Interviewer: The target is aldehyde-activating protein from Rhizobium: MTRLATCCCGELSATTNGPPAMVALCNCRSCQRRTGSAFGVAVLFNSENVQCAGEAKGYTRAGDSGHDVTFNFCPGCGTTVYWMPDAYPGFTAVGLGCFEDPSGLEPETVVYGRLQHPWVKLQAG

The starting nanobody, numbered sequentially along its chain, is: QLQLVESGGGLVQAGGSMRLSCAASRNTEKDIVGWHRQAPGKQRELVAKILREFPYYADSVKGRFTISRDNTKNTVYLQMNSLKVEDTAVYYCAALEISIQEYYWGQGTQVTVSS

The two are predicted to dock like this:
């Protein structure tokens, strides 16, 4: 199955082939800041199954695990579409909200559950 | 705590094969489990890892090594073929528990490849 993920303006994209290795809901403060939301949802793929297109700008920070993470965002609209965490070499994460059709991409792993806001209730899990 | 126990190391002639096993104290299907190695005087390096059925291999071993898992035994295997003297190292099993972003390490098993 091929899926398309894009930034808000459509200029930066990632095309994925086959099933993700994991769909993770991350409650860390960095994911909250990056998304401006209560948590981030990352869809993790083997990098050989992800093809990126369009101009991206990178932002690198130390991750909460101590490894660097470089986020690729659209310079025109600011949407972060994909990133390659150094802690997970060979994998590319794609933001769930960037997919045109996110059906079947429900989170199965909750990361940093102790930071989950108490008003967030997860239905499946 | 997650416990990892390696086995299967030893002495082998160049060109030979060996299989390492990493037995985990619980199911690790939702973890990244893999192998690192450290040769004398060198830094520890990633060899291979697996998340579910999705493996990753360092370039130096791609095509020669195969990582696999048996979830009924909570065990991850590293099949090493066409061994070279450069593969001589202590091999460590490692797991990243994704939910809490913590690494767990085994004690290591020596692999020695003689010419």
């Amino acid at each position: 199955m091929t899926r398309l993920a894009t930034c808000c303006c459509g200029e930066l994209s990632a095309t994925t082939n086959g099933p993700p290795a994991m769909v993770a809901l991350c409650n860390c403060r960095s994911c909250q800041r990056r998304t401006g939301s209560a948590f981030g949802v990352a869809v993790l793929f083997n990098s050989e199954n992800v093809q990126c297109a369009g101009e991206a700008k990178g932002y690198t920070r130390a991750g909460d695990s101590g490894h660097d993470v470089t986020f690729n965002f659209c310079p025109g609209c600011g949407t972060t579409v994909y990133w390659m965490p150094d802690a997970y070499p060979g994998f590319t994460a794609v933001g769930l909200g960037c997919f045109e059709d996110p059906s079947g991409l429900e989170p199965e792993t909750v990361v940093y559950g102790r930071l989950q806001h108490p008003w967030v209730k997860l239905q499946a899990g | 705590q997650l416990q990892l126990v390696e086995s299967g190391g030893g002495l082998v002639q160049a060109g030979g094969s060996m299989r390492l096993s990493c037995a985990a104290s619980r199911n690790t299907e939702k973890d990244i489990v893999g192998w690192h190695r450290q040769a004398p005087g060198k830094q520890r390096e990633l060899v291979a890892k697996i998340l579910r059925e999705f493996p990753y291999y360092a370039d130096s071993v791609k095509g020669r090594f195969t990582i696999s898992r048996d979830n009924t035994k909570n065990t991850v295997y590293l099949q090493m073929n066409s061994l070279k003297v450069e593969d001589t190292a202590v091999y460590y099993c490692a797991a990243l528990e994704i939910s809490i972003q913590e690494y767990y390490w085994g004690q290591g098993t020596q692999v020695t490849v003689s010419s």

Designer: Every structure and outcome here comes from computation, with nothing measured at the bench.

Interviewer: Assume L51K is introduced into the binder. Is binding predicted to drop?

Designer: Yes, sharply. L51 in CDR2 rests against the target's M22 and F91, and with lysine there is no reliable pose. A charge probably fits poorly on this greasy patch.

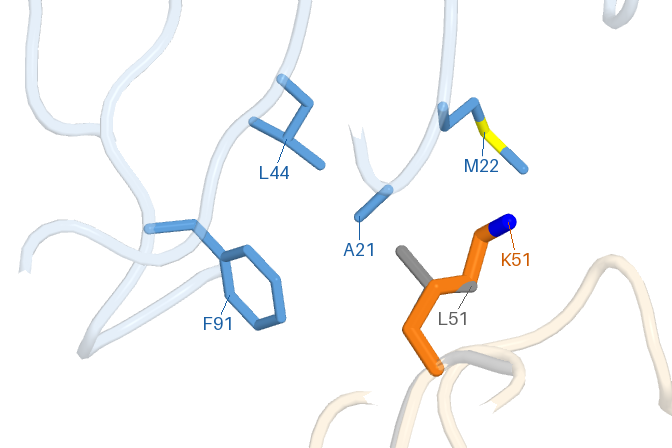
L51K on the earlier pose, with the old side chain gray, the new one orange and target A21, M22, L44 and F91 blue. These views use one predicted model apiece and draw its polar contacts as dashes; some don't hold up in repeat predictions, and the text doesn't count them.

Interviewer: Tell me if Q101S compromises binding.

Designer: Yes, predicted binding is badly compromised. Q101 in CDR3 hydrogen-bonds to target Y88 and lies against V111 and Y112. The variant cannot be placed with confidence, perhaps because serine is too short to reach them.

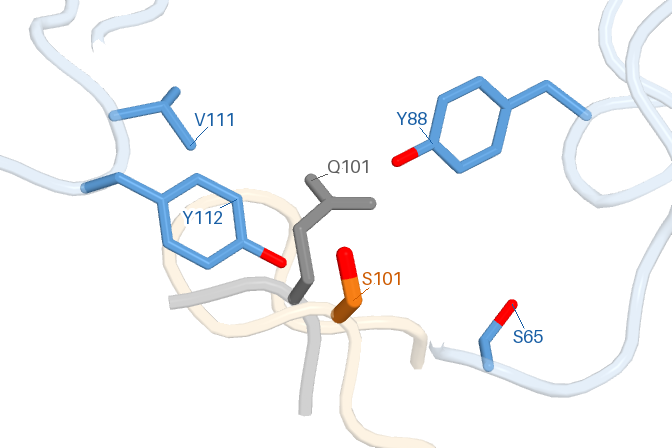
Q101S beside target S65, Y88, V111 and Y112.

Interviewer: Claim: Y56N and the baseline bind about equally. True or false?

Designer: True, as modelled, so the baseline stays. Y56 in CDR2 covers target P89 and G90, while asparagine only grazes them and N46. New packing by the binder's F54, L96 and I98 may make up the difference.

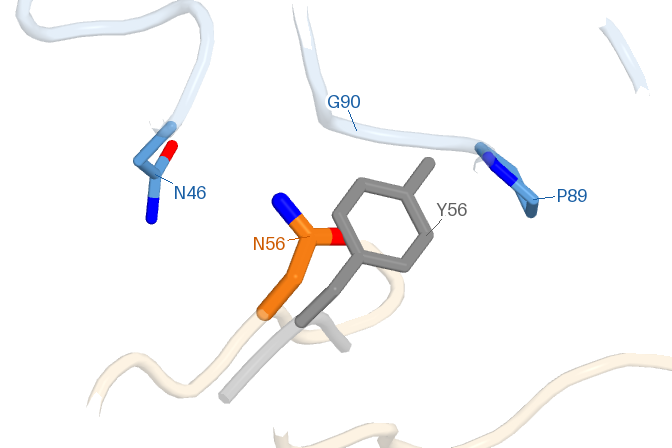
Y56N beside target N46, P89 and G90.

Interviewer: Can you tell me whether I32M damages the interface?

Designer: No, it is predicted to benefit binding, and it joins the baseline. This CDR1 residue keeps its contact with target Y88 and adds F91, plausibly because the longer, flexible methionine spans both rings. The binder's I98 also picks up target Y88, though its R52 loses a hydrogen bond to the backbone of target A21.

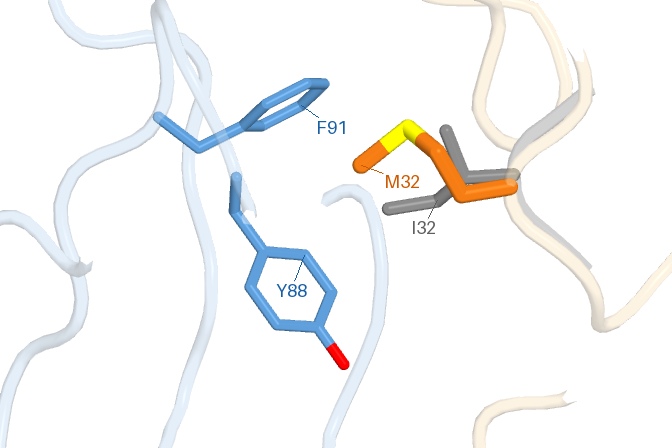
I32M beside target Y88 and F91.

Interviewer: With L51G, does the binder become less sticky?

Designer: Yes, far less in the prediction. Leucine now touches target A21, M22 and F91, and glycine leaves no convincing pose. Together with the lysine result, this suggests a need for nonpolar bulk.

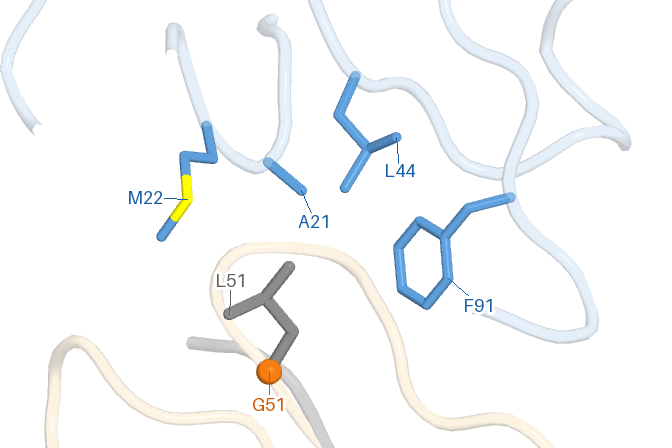
L51G on the earlier pose, with target A21, M22, L44 and F91.

Interviewer: What happens to affinity with S99G?

Designer: Computed affinity falls. This CDR3 position keeps its backbone hydrogen bond to target Y112, while the binder's K49 loses one to the backbone of target A87. Glycine may make the loop too flexible.

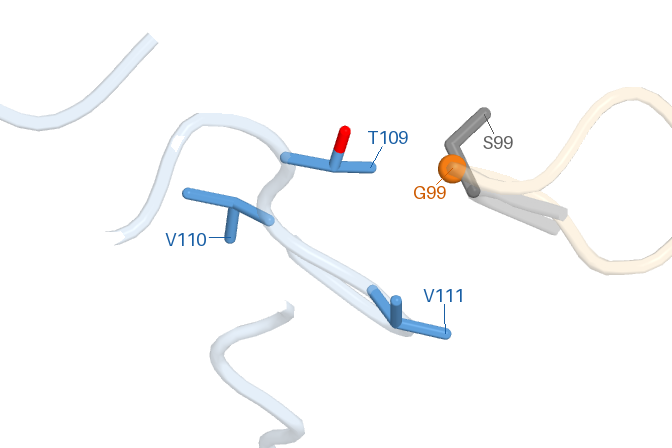
S99G beside target T109, V110 and V111.

Interviewer: Assume S99W instead. Is binding predicted to drop?

Designer: Yes, it is. Tryptophan reaches target M22, A24, A42 and V111 but gives up the backbone bond to Y112. The binder's L51 and I98 both lose target M22, and its K49 again loses its hydrogen bond. The big ring seems to gain contacts at its neighbours' expense.

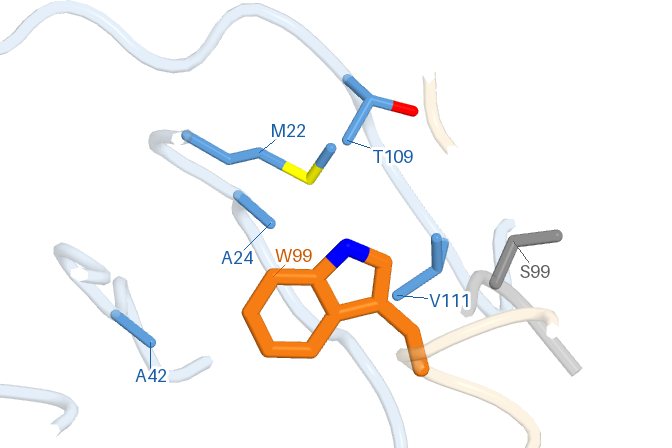
S99W with target M22, A24, A42, T109 and V111, the old binder laid onto the new pose.

Interviewer: Tell me if S99M compromises binding.

Designer: Yes, severely, according to the prediction. Where serine supports the backbone pairing with target Y112, methionine yields no trustworthy pose. Crowding is possible, but size alone cannot explain why it fares worse than tryptophan.

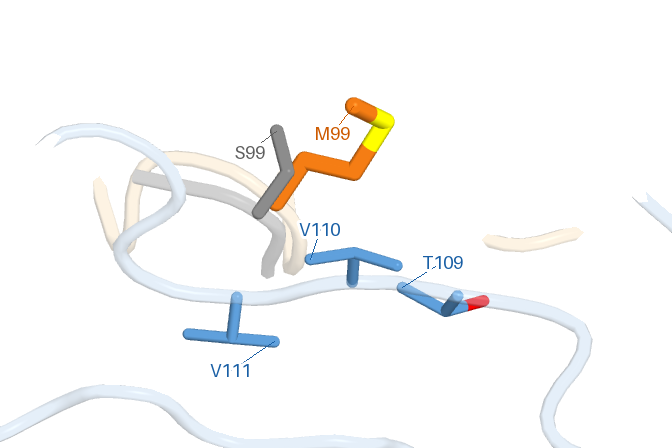
S99M beside target T109, V110 and V111.

Interviewer: Claim: F54G binds about as well as the baseline. True or false?

Designer: False; it is predicted to bind far worse. F54 in CDR2 presses against target A21 and F91, and without its ring no dependable pose emerges. It probably anchors the same nonpolar patch as the binder's L51.

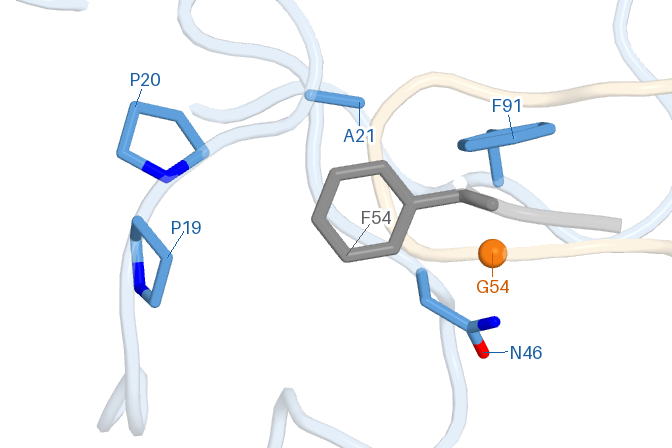
F54G on the earlier pose, with target P19, P20, A21, N46 and F91.

Interviewer: Would Q101E damage the interface?

Designer: No, modelled binding benefits, and the baseline becomes I32M/Q101E. Glutamate still lies against target V111 and Y112, and its hydrogen bond goes to Y112 in place of Y88. Unlike serine, it retains glutamine's reach. However, the binder's K49 loses its bond to target A87, and its L51 loses target A21 and M22, so the contacts explain the gain only partly.

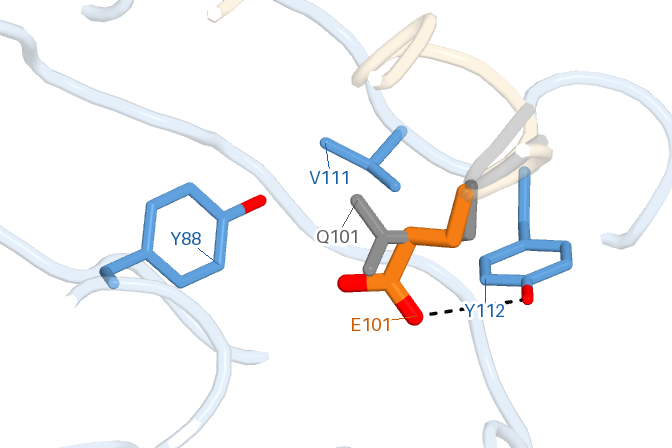
Q101E beside target Y88, V111 and Y112.

Interviewer: Does P55N make the binder less sticky?

Designer: Yes, much less, as computed. P55 in CDR2 only brushes target N46, and asparagine holds no consistent contact. So little contact hardly explains the loss. Proline's rigidity may shape the loop that presents the binder's L51 and F54.

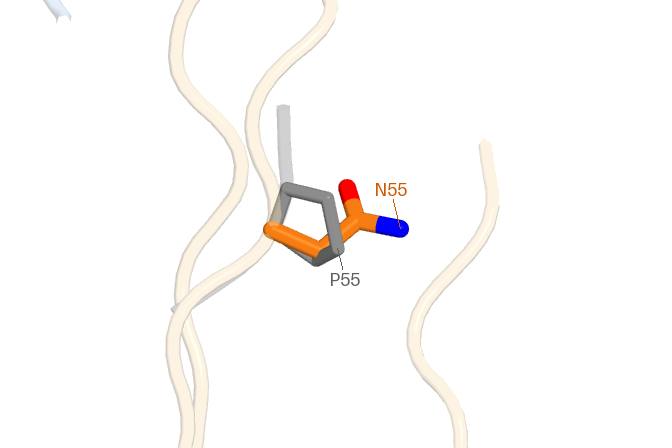
P55N, with the old binder laid onto the new pose.

Interviewer: What happens to affinity when R52F is introduced?

Designer: Predicted affinity falls steeply. R52 in CDR2 forms a salt bridge with target E108, and the variant has no credible pose. An uncharged ring cannot replace that pairing, which is the likely cause.

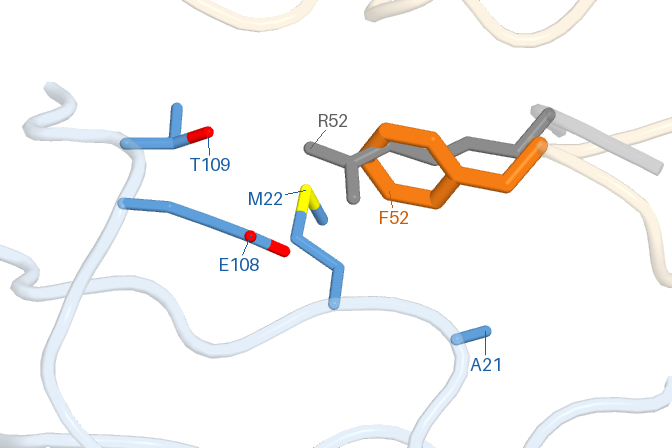
R52F beside target A21, M22, E108 and T109.

Interviewer: Suppose K49I is introduced. Is binding predicted to drop?

Designer: No, it is predicted to rise, making the baseline I32M/K49I/Q101E. Lysine at this CDR2 position touches target P89, whereas isoleucine touches both P89 and F91, a nonpolar pair that probably prefers an uncharged partner. The binder's L51 regains target A21, and its Y103 gains a hydrogen bond to the backbone of target A87, though its E101 loses the bond to target Y112.

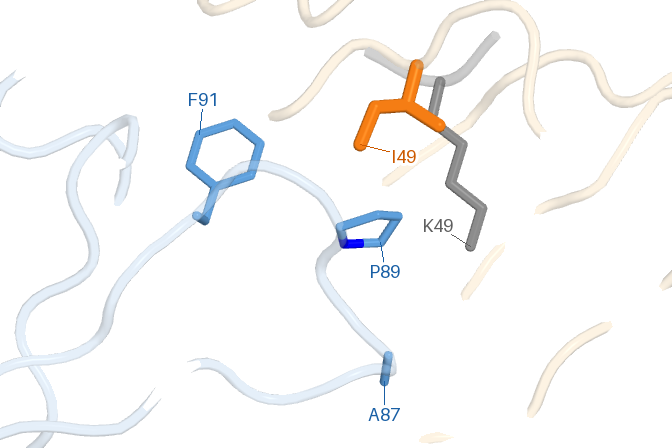
K49I beside target A87, P89 and F91.

Interviewer: Tell me if S99V compromises binding.

Designer: Yes, modelled binding weakens. Valine loses the backbone bond to target Y112 and merely skims T109 through Y112. The binder's I49 loses target F91, and its Y103 loses target H67 and the bond to A87, although its R52 regains a hydrogen bond. Branching near the backbone may shift the loop; small, polar serine seems to fit better than any substitute tried.

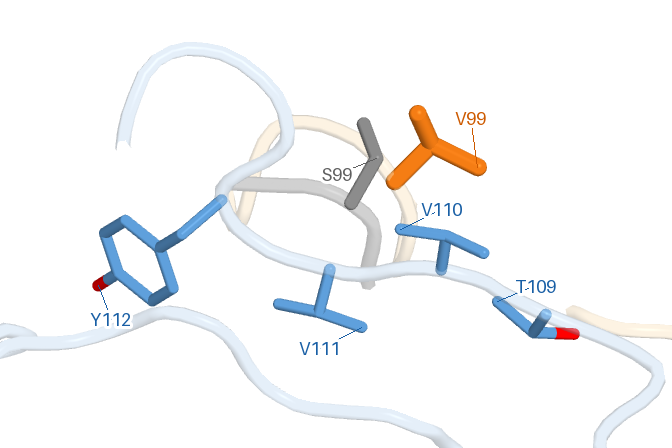
S99V beside target T109, V110, V111 and Y112.

Interviewer: Claim: E101I and the baseline bind about equally. True or false?

Designer: False; the variant is expected to bind worse. Isoleucine touches target V111 and Y112 as glutamate does, and the binder's I98 even adds target T109, so the contacts do not explain the drop. The site may prefer a side chain with both reach and a polar end.

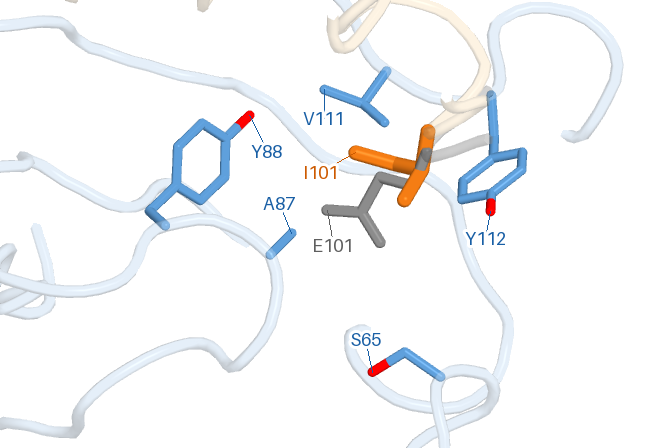
E101I beside target S65, A87, Y88, V111 and Y112.

Interviewer: Can you say whether I49F damages the interface?

Designer: Yes, predicted binding suffers. Phenylalanine keeps the contacts with target P89 and F91, but the binder's L51 loses target A21. The larger ring may nudge the loop aside without reaching anything new.

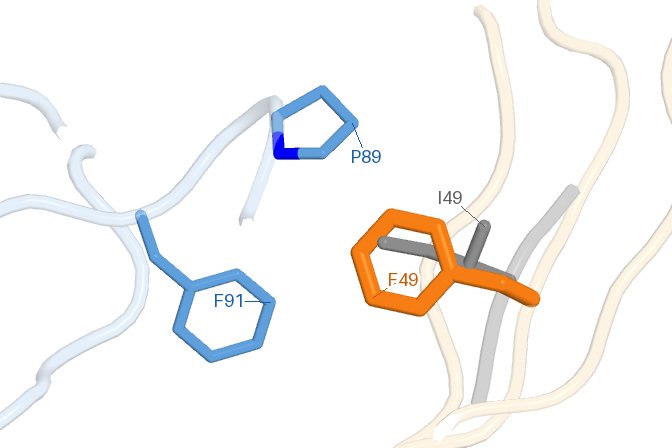
I49F beside target P89 and F91.

Interviewer: With E101H, does the binder become less sticky?

Designer: No, it is about equally sticky in the prediction, and glutamate stays. Histidine keeps target Y112 and trades V111 for contact and a hydrogen bond with D64. The binder's I98 gains target T109, while its Y103 loses the bond to target A87. A negative charge therefore seems unnecessary here.

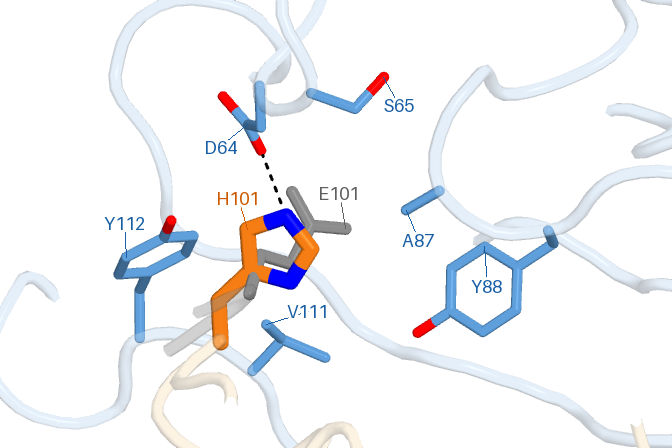
E101H beside target D64, S65, A87, Y88, V111 and Y112.

Interviewer: What does Y103N do to affinity?

Designer: Computed affinity falls. Y103 in CDR3 sits against target H67 and A87 and hydrogen-bonds to the A87 backbone. Asparagine, presumably too short, makes no lasting contact. A restored bond from the binder's E101 to target Y112 does not compensate.

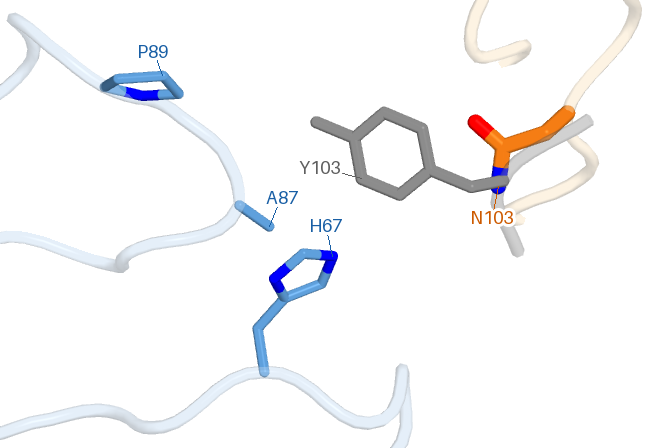
Y103N beside target H67, A87 and P89.

Interviewer: Assume Y56V is introduced. Is binding predicted to drop?

Designer: No, it is predicted to rise, and the change is kept. Tyrosine lies over target P89 and G90, while valine meets G90 and F91. Since asparagine is neutral in the earlier step, the gain may come from compact nonpolar packing against F91 more than from removing the ring.

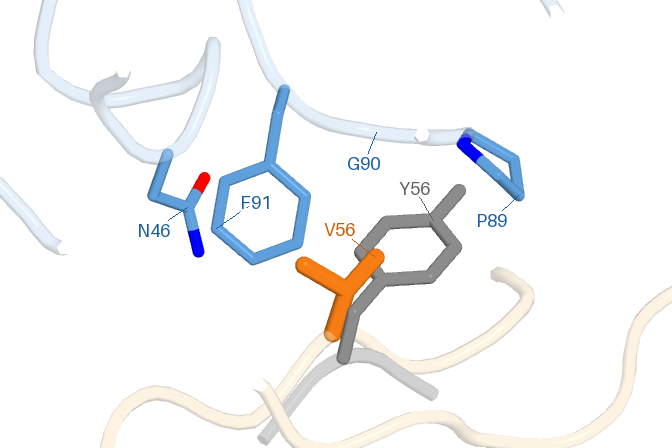
Y56V beside target N46, P89, G90 and F91.

Interviewer: Which design is best overall?

Designer: I32M/K49I/Y56V/Q101E, which has a confidently modelled interface and is predicted to bind far better than the start. Its sequence is: QLQLVESGGGLVQAGGSMRLSCAASRNTEKDMVGWHRQAPGKQRELVAIILREFPVYADSVKGRFTISRDNTKNTVYLQMNSLKVEDTAVYYCAALEISIEEYYWGQGTQVTVSS

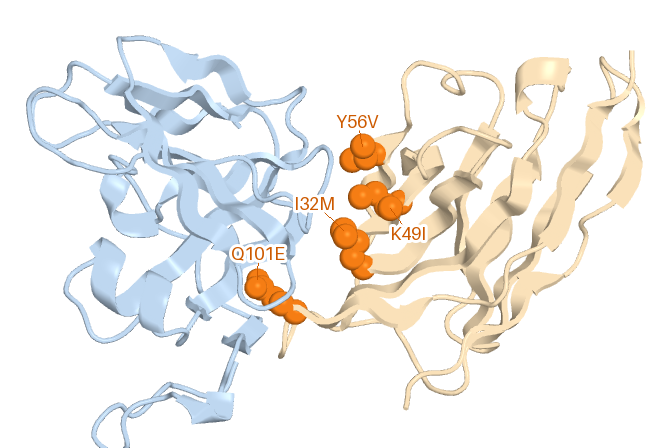
The final complex, with the target pale blue, the binder pale orange and the changed side chains as orange spheres.

Interviewer: What does this target want from a binder?

Designer: The predictions favor nonpolar cover for target F91 and its surroundings, A21, M22 and Y88 through G90. On the binder, L51 and F54 appear to anchor that cover, with methionine at 32, isoleucine at 49 and valine at 56 filling in.

Around it, they favor arginine at binder position 52 for target E108, proline at 55, and serine at 99, whose backbone pairs with target Y112. Position 101 does best with a polar side chain of some reach, glutamate or histidine, and 103 with tyrosine against target H67 and A87.

They disfavor lysine at 51, glycine at 51 or 54, phenylalanine at 49 or 52, asparagine at 55 or 103, serine or isoleucine at 101, and every replacement tried at 99, even one that adds contacts of its own.